Target, a DUF3090 domain-containing protein: MFSASGPPIVEIHCLKRSPALGAANASALDCRLALVARSFEFDPVSSVSVGAEGQPGQRQFFLQIEGSGQRAILDCEKVHVQGLIARIVQLLEAQGLESSLEGATPPPAEYGQAEWSVGELGLGFHDGRDKFVLMAREQATEAEQDPESLATARCWLSAEQILLLARQAMVVVTSGRPTCSRCGLPMDPSGHPCPAANGARLIV

Starting minibinder: DKIWRMSITRNGNRATITVYDEDGNEYEFDLEVEDDDKPHLLEARRRGRSSDDEYPADDLVDLLLRLLRRQ

Backbone model:
């Protein structure tokens, strides 16, 4: 149960390896090296977005990038997203461009299977191309790992794209806890001490 | 041309954010993160100098933006 000759045979082993077995045999052959991280270049980017999945306080944050017939989801930390927002605002201000986080925002990205987890994010402006460049590098699993062996994603973005990304990201990071409609304070599922119950009002 | 970069090292409820600005200066921020909504700045370092200021920051974005703007 093999092909003696022919095209690449990596997937042949998944089709018919054991005539006596069904689902269990197919599962055993899926143990291939699926963890090999891929690098990406997105030029152009058609969509870049942020999302979070899971319960408040335990959410998985991620970036989703689309363009040039490619799509990648990259897992990241909340702090990566917060740092990205701060950098975008500062960078747009430095360029004399609109940087307000108020305004309509696209809906957050939907979660899917991530390519890899982000260890380092970078954002800068490329004068020659008049474009912003977002760089992501895979999280190292060992402290001495050579950074050049890690996967990367490079994304070329317009000012509008990074502004909308920052606005969306701000909505995502602030959506972790519901707020009390009476006082505006965050609420845990178990409730909270509500100052409005005593006639007090807190502005947040 | 130049690229600001940010990386994170987590150890339990503690995180260290390392930021490299466009000139290659390194800044470190030690945070206590009990949940994803209320980070607490413990220490900020630039070129070996520490700040004794503890700022209860309700919004890490605002904290990082203020620190970046001081450059």
């Amino acid at each position: 149960m093999f092909s003696a000759s022919g095209p690449p045979i990596v997937e042949i082993h998944c089709l018919k390896r054991s005539p006596a077995l069904g689902a269990a045999n197919a599962s055993a052959l899926d143990c291939r090296l699926a963890l090999v991280a891929r690098s990406f270049e997105f030029d152009p980017v058609s969509s870049v977005s942020v999302g979070a999945e899971g319960q408040p306080g335990q959410r998985q944050f991620f970036l989703q990038i689309e363009g040039s017939g490619q799509r990648a989801i990259l897992d990241c930390e909340k702090v990566h997203v917060q740092g990205l927002i701060a950098r975008i605002v500062q960078l747009l201000e430095a360029q004399g461009l609109e940087s307000s986080l108020e305004g309509a925002t696209p809906p957050p990205a939907e979660y899917g299977q991530a390519e890899w987890s982000v260890g380092e994010l970078g954002l800068g402006f490329h004068d020659g191309r008049d474009k912003f460049v977002l760089m992501a590098r895979e999280q190292a699993t060992e402290a001495e790992q050579d950074p050049e062996s890690l996967a990367t994603a490079r994304c070329w973005l317009s000012a509008e794209q990074i502004l909308l990304l920052a606005r969306q990201a701000m909505v995502v990071v602030t959506s972790g806890r519901p707020t009390c409609s009476r006082c505006g304070l965050p609420m845990d599922p178990s409730g909270h001490p509500c100052p409005a119950a005593n006639g007090a009002r807190l502005i947040v | 041309d130049k690229i600001w970069r940010m990386s994170i090292t987590r150890n339990g409820n503690r995180a260290t954010i390392t930021v490299y600005d466009e000139d290659g200066n390194e800044y470190e921020f030690d945070l206590e993160v009990e949940d994803d909504d209320k980070p607490h700045l413990l220490e900020a370092r630039r070129r070996g100098r520490s700040s004794d200021d503890e700022y209860p920051a309700d919004d890490l974005v605002d904290l990082l933006l203020r620190l970046l703007r001081r450059q």

All structures and binding effects here are computed, not measured, and may be mistaken.

## Candidate 1

Is the p.Glu22Asp, p.Asp36Tyr variant of the starting binder worth pursuing?

Result: Not for binding, which is predicted to be about unchanged. In the binder's loops, Asp22 keeps the salt bridge to target Arg87, while Tyr36 trades contacts with target Gly57, Arg59 and Lys78 for packing against Gln58. The starting design remains the template, the best so far on which each candidate is built.

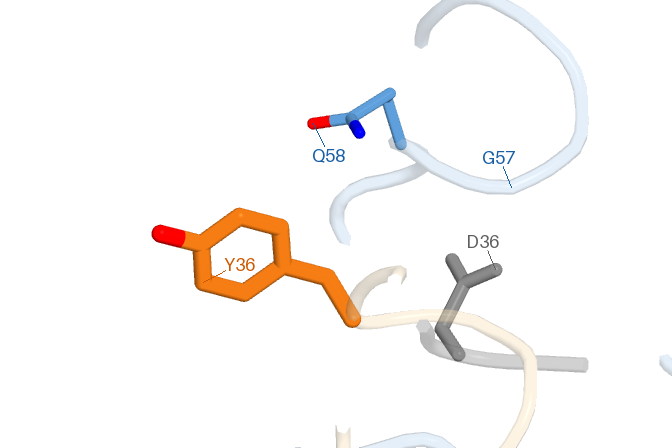
p.Asp36Tyr, old side chain gray and new orange, with target Gly57 and Gln58 in blue. Each close-up shows one of several predicted models, with close polar atoms joined by dashes; the text counts only contacts that most of the models share.

## Candidate 2

Is the binder worse than the template after p.Lys2His, p.Ile3Met and p.Val61Met?

Result: No, it is predicted to bind better. Binder loop residue Met3 reaches target Val133 and Met135, plausible partners for a long hydrophobic side chain. His2 makes no lasting contact, and helix position 61 loses its packing. No substitution can be credited alone; all three enter the template.

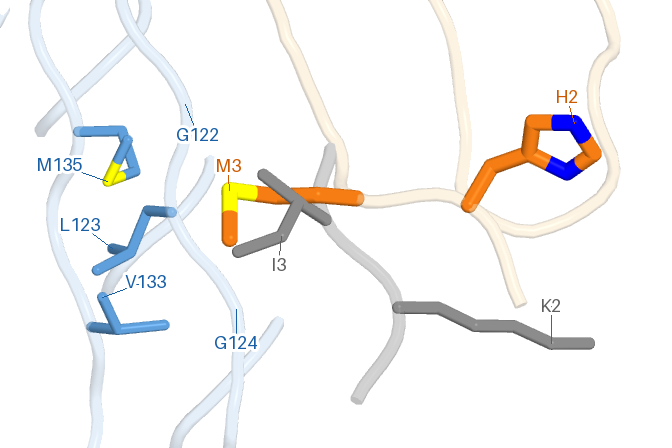
p.Ile3Met and p.Lys2His with target Leu123, Val133 and Met135.

## Candidate 3

Does the p.Asp36Leu, p.Asp37Leu, p.Lys38Arg variant lose or gain affinity?

Result: It loses predicted affinity. The binder shifts, and this loop gives up hydrogen bonds around target Gly57 and a salt bridge to Arg59. Leucine side chains cannot hydrogen-bond, so they probably suit this exposed target backbone poorly.

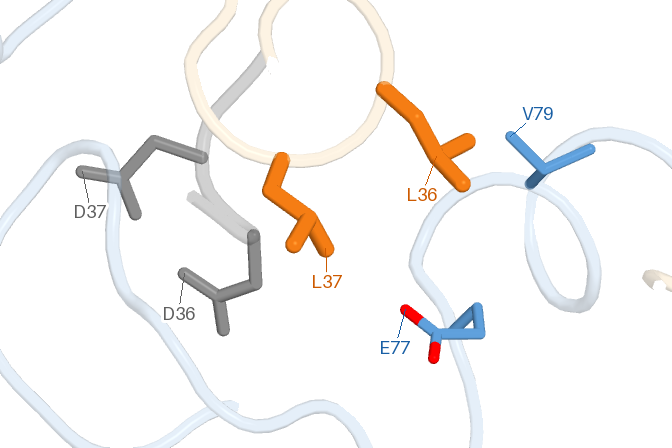
p.Asp36Leu and p.Asp37Leu with target Glu77 and Val79.

## Candidate 4

Are p.Ile17Leu and p.Met61Ala harmful or helpful to the complex?

Result: Neither; they are modelled as roughly neutral. Binder strand position 17 stops touching target Val79, apparently at little cost. Helix position 61 has no stable contact before or after.

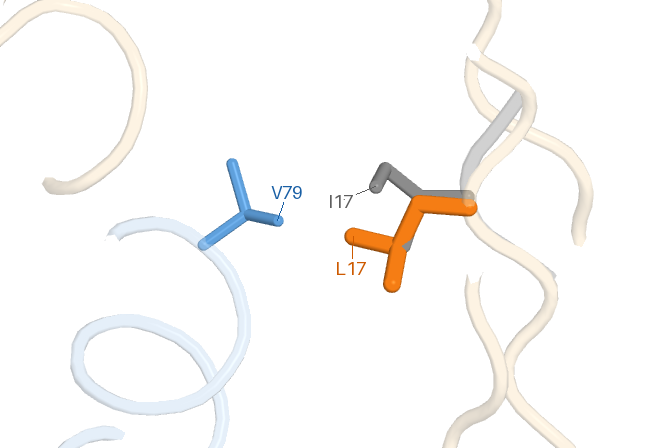
p.Ile17Leu with target Val79.

## Candidate 5

Is the p.Met3Gln, p.Leu65Ala, p.Leu68Phe variant worth pursuing for binding?

Result: No, it is expected to bind worse. Binder Gln3 only grazes target Leu123, Val133 and Met135, where methionine packed. Neither helix position holds a contact before or after, suggesting that the trouble is a polar amide on a hydrophobic patch.

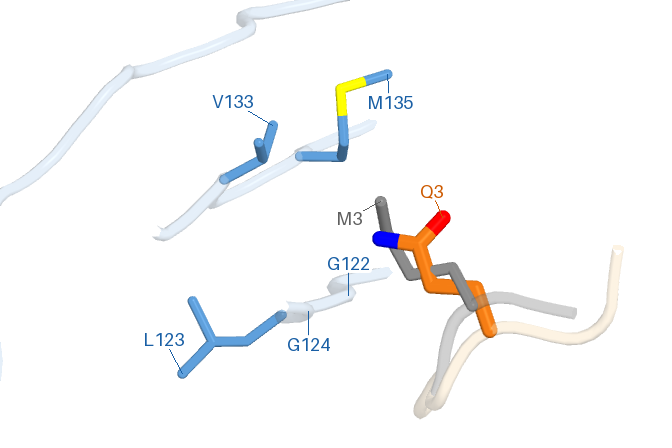
p.Met3Gln with target Leu123, Val133 and Met135.

## Candidate 6

Do p.Asp35Ile and p.Asp37Met make a worse binder than the template?

Result: Yes, predicted binding is far worse. Binder Ile35 only brushes target Gly57, and Met37 loses the hydrogen bonds to target Gly57 and Lys78. As in candidate 3, hydrophobic replacements seem to loosen a loop held by polar contacts.

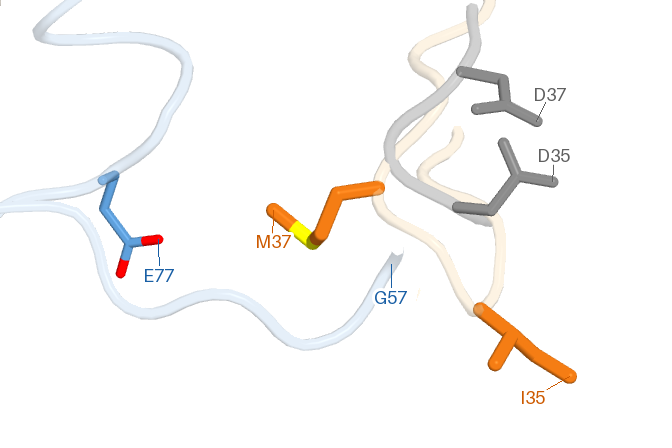
p.Asp35Ile and p.Asp37Met with target Gly57 and Glu77.

## Candidate 7

Is affinity lost or gained with p.Arg5Asn and p.Leu68Gln?

Result: Predicted affinity falls sharply. The variant cannot be placed reliably, so its contacts are unknown. In the template, strand residue Arg5 forms a salt bridge with target Glu120 while helix residue Leu68 has no regular partner, making the lost charge the likelier cause.

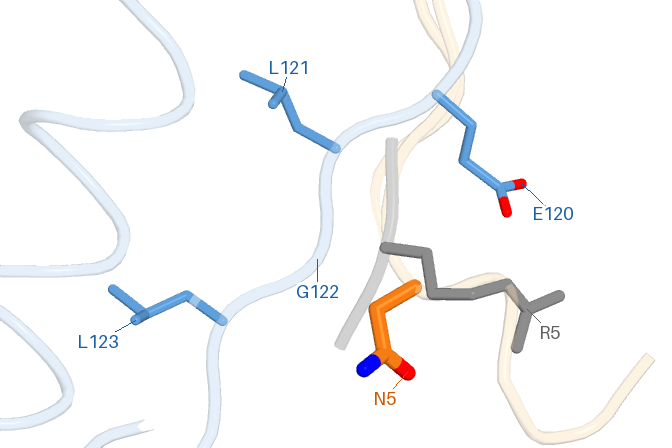
p.Arg5Asn laid onto the template's pose, with target Glu120 and Gly122.

## Candidate 8

Do p.Met3Gln, p.Asp35Ile and p.Leu68Phe harm or help the complex?

Result: They are predicted to be very harmful. No dependable binding arrangement emerges. Each substitution has appeared in an earlier losing candidate; disturbing the packing at both target Val133 and Gly57 may compound the damage.

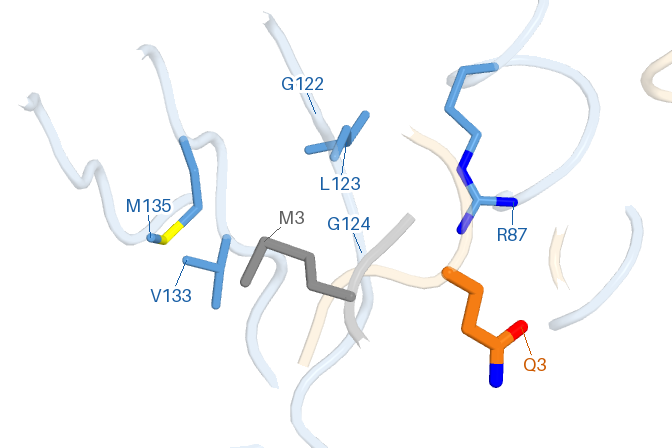
p.Met3Gln with target Arg87, Val133 and Met135.

## Candidate 9

Is the p.Met6Leu, p.Ile8Leu, p.Asp35Glu variant worth pursuing?

Result: Not for binding; the prediction is about level. The binder's new strand leucines still lie against target His80 and keep backbone hydrogen bonds to Leu121 and Gly119, probably preserving what matters. In the binder loop, Glu35 only skims target Gly57 and Asp36 loses its salt bridge, without evident net cost.

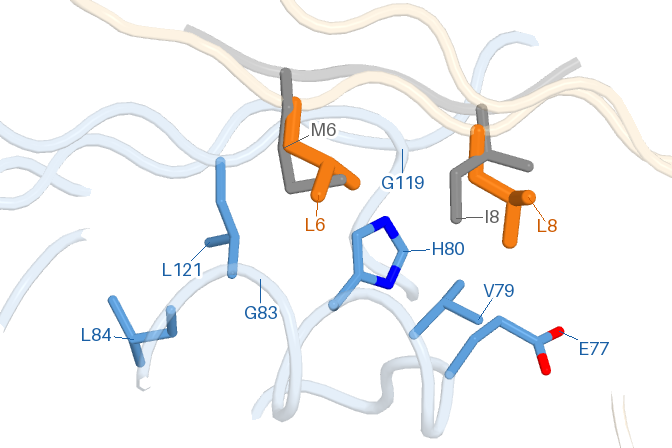
p.Met6Leu and p.Ile8Leu with target Val79, His80, Gly119 and Leu121.

## Candidate 10

Is the binder worse after p.Ile17Val and p.Asp36Ser?

Result: No, modelled binding improves. Binder Val17 still meets target Val79. Ser36 gives up the salt bridge but hydrogen-bonds to the backbone of target Gly57 and Arg59, while binder Asp37 and Pro39 gain packing. A small polar residue may let the loop settle, though its effect is not isolated. Both substitutions join the template.

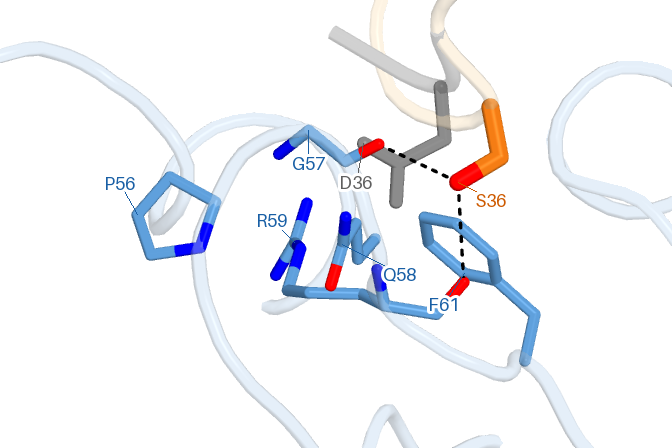
p.Asp36Ser with target Gly57, Arg59 and Phe61.

## Candidate 11

Does the p.Arg5Gln, p.Arg70Val variant lose or gain affinity relative to the template?

Result: It is predicted to lose affinity. Binder Gln5 replaces the salt bridge to target Glu120 with a hydrogen bond, and Ile8 loses its backbone pairing with target Gly119. New helix contacts, including Val70 against target Thr174, apparently fail to compensate.

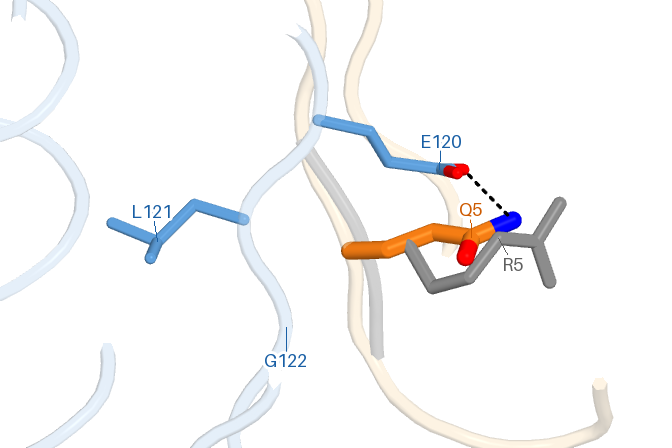
p.Arg5Gln with target Glu120, Leu121 and Gly122.

## Candidate 12

Are p.Pro39Tyr and p.Leu64Phe harmful or helpful?

Result: Neither; the computed effect is roughly neutral. Binder loop residue Tyr39 hydrogen-bonds to target Glu77, and helix residue Phe64 rests on target Val79, Gln82 and Gly83. Binder Ile8 loses backbone hydrogen bonds, perhaps offsetting what the rings add.

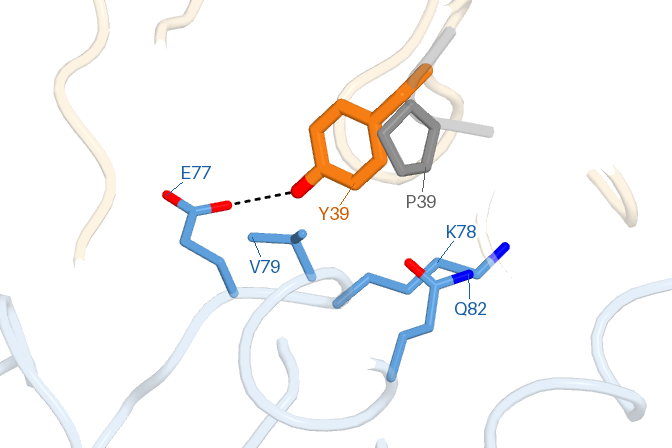
p.Pro39Tyr with target Glu77, Lys78 and Val79.

## Candidate 13

Is the p.Trp4Ile, p.Asp59Arg variant worth pursuing for binding?

Result: Yes, it is predicted to bind better. The binder repositions, with its strand residue Ile4 retaining contact with target Arg87 and backbone pairing with Leu123. Binder helix position 59, previously unengaged, now meets target Gln90 and forms a salt bridge with Glu93. Complementary charge plausibly helps, but so might the smaller residue at position 4. The template takes both.

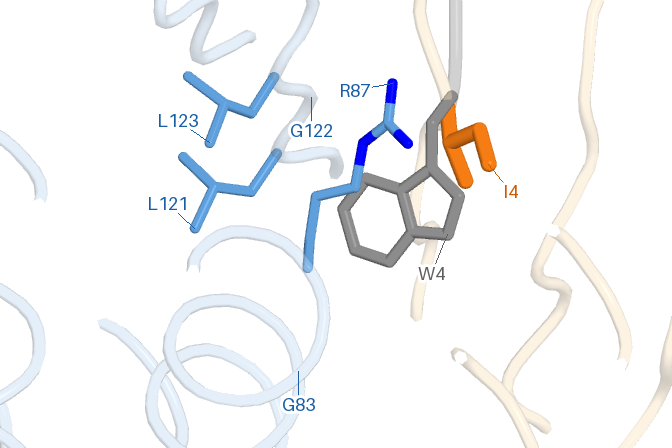
p.Trp4Ile with target Gly83, Arg87 and Leu123.

## Candidate 14

Is the binder worse than the template after p.Arg5Asp, p.Leu67Phe and p.Arg70Ile?

Result: Yes, it is expected to bind much worse. Binder Asp5 loses the salt bridge to target Glu120 and may repel it. Helix residues Phe67 and Ile70 both contact target Met170, yet the candidate declines like the others lacking Arg5.

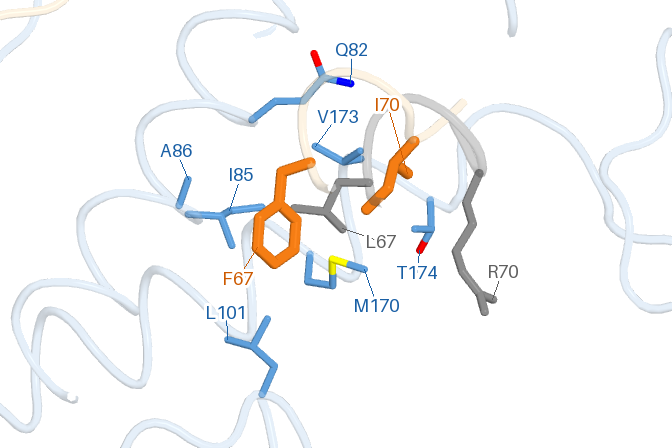
p.Leu67Phe and p.Arg70Ile with target Gln82, Ile85 and Met170.

## Candidate 15

Do p.Met3Ile and p.Met6Leu bring a loss or gain in affinity?

Result: Neither is predicted. Binder Ile3 still reaches target Leu123 and Val133, and Leu6 keeps its backbone bond to target Leu121. Hydrophobic character seems to matter more here than methionine itself. The template stands.

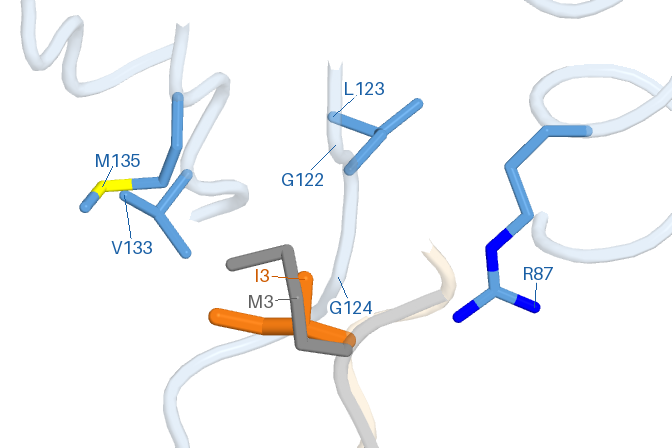
p.Met3Ile with target Gly122, Leu123 and Val133.

## What the predictions favor

Candidate 13 is the best overall, with predicted binding far better than the start. It carries p.Lys2His, p.Ile3Met, p.Trp4Ile, p.Ile17Val, p.Asp36Ser, p.Asp59Arg and p.Val61Met.

Final sequence: DHMIRMSITRNGNRATVTVYDEDGNEYEFDLEVEDSDKPHLLEARRRGRSSDDEYPADRLMDLLLRLLRRQ

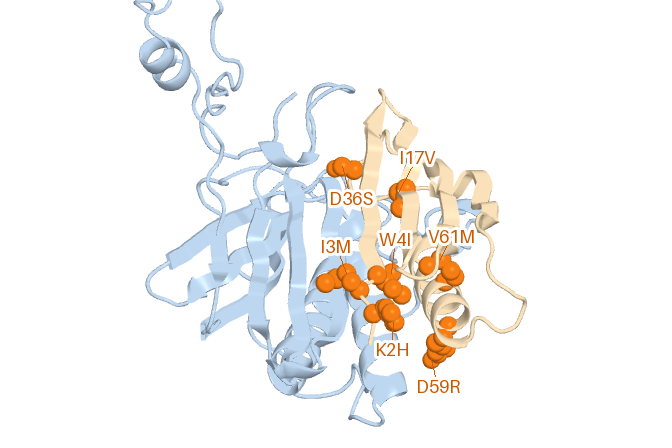
The final complex, target pale blue and binder pale orange, with substituted side chains as orange spheres.

The predictions favor a binder strand that pairs through positions 4, 6 and 8 with target Leu123, Leu121 and Gly119. Hydrophobic side chains suit these positions and position 3, while arginine at 5 complements target Glu120. The binder loop beside target Gly57 fares best with Asp35, Ser36 and Asp37, although position 35 tolerates glutamate and 36 tyrosine. On the binder helix, the favored design sets Arg59 against target Glu93, and leucines 60, 63, 64 and 67 along the target helix from Gln82 to Gln90.

Because substitutions come in groups, individual preferences remain inferences. The predictions argue against replacing binder Arg5, putting glutamine at position 3, or exchanging pairs of aspartates at 35–37 for hydrophobic residues.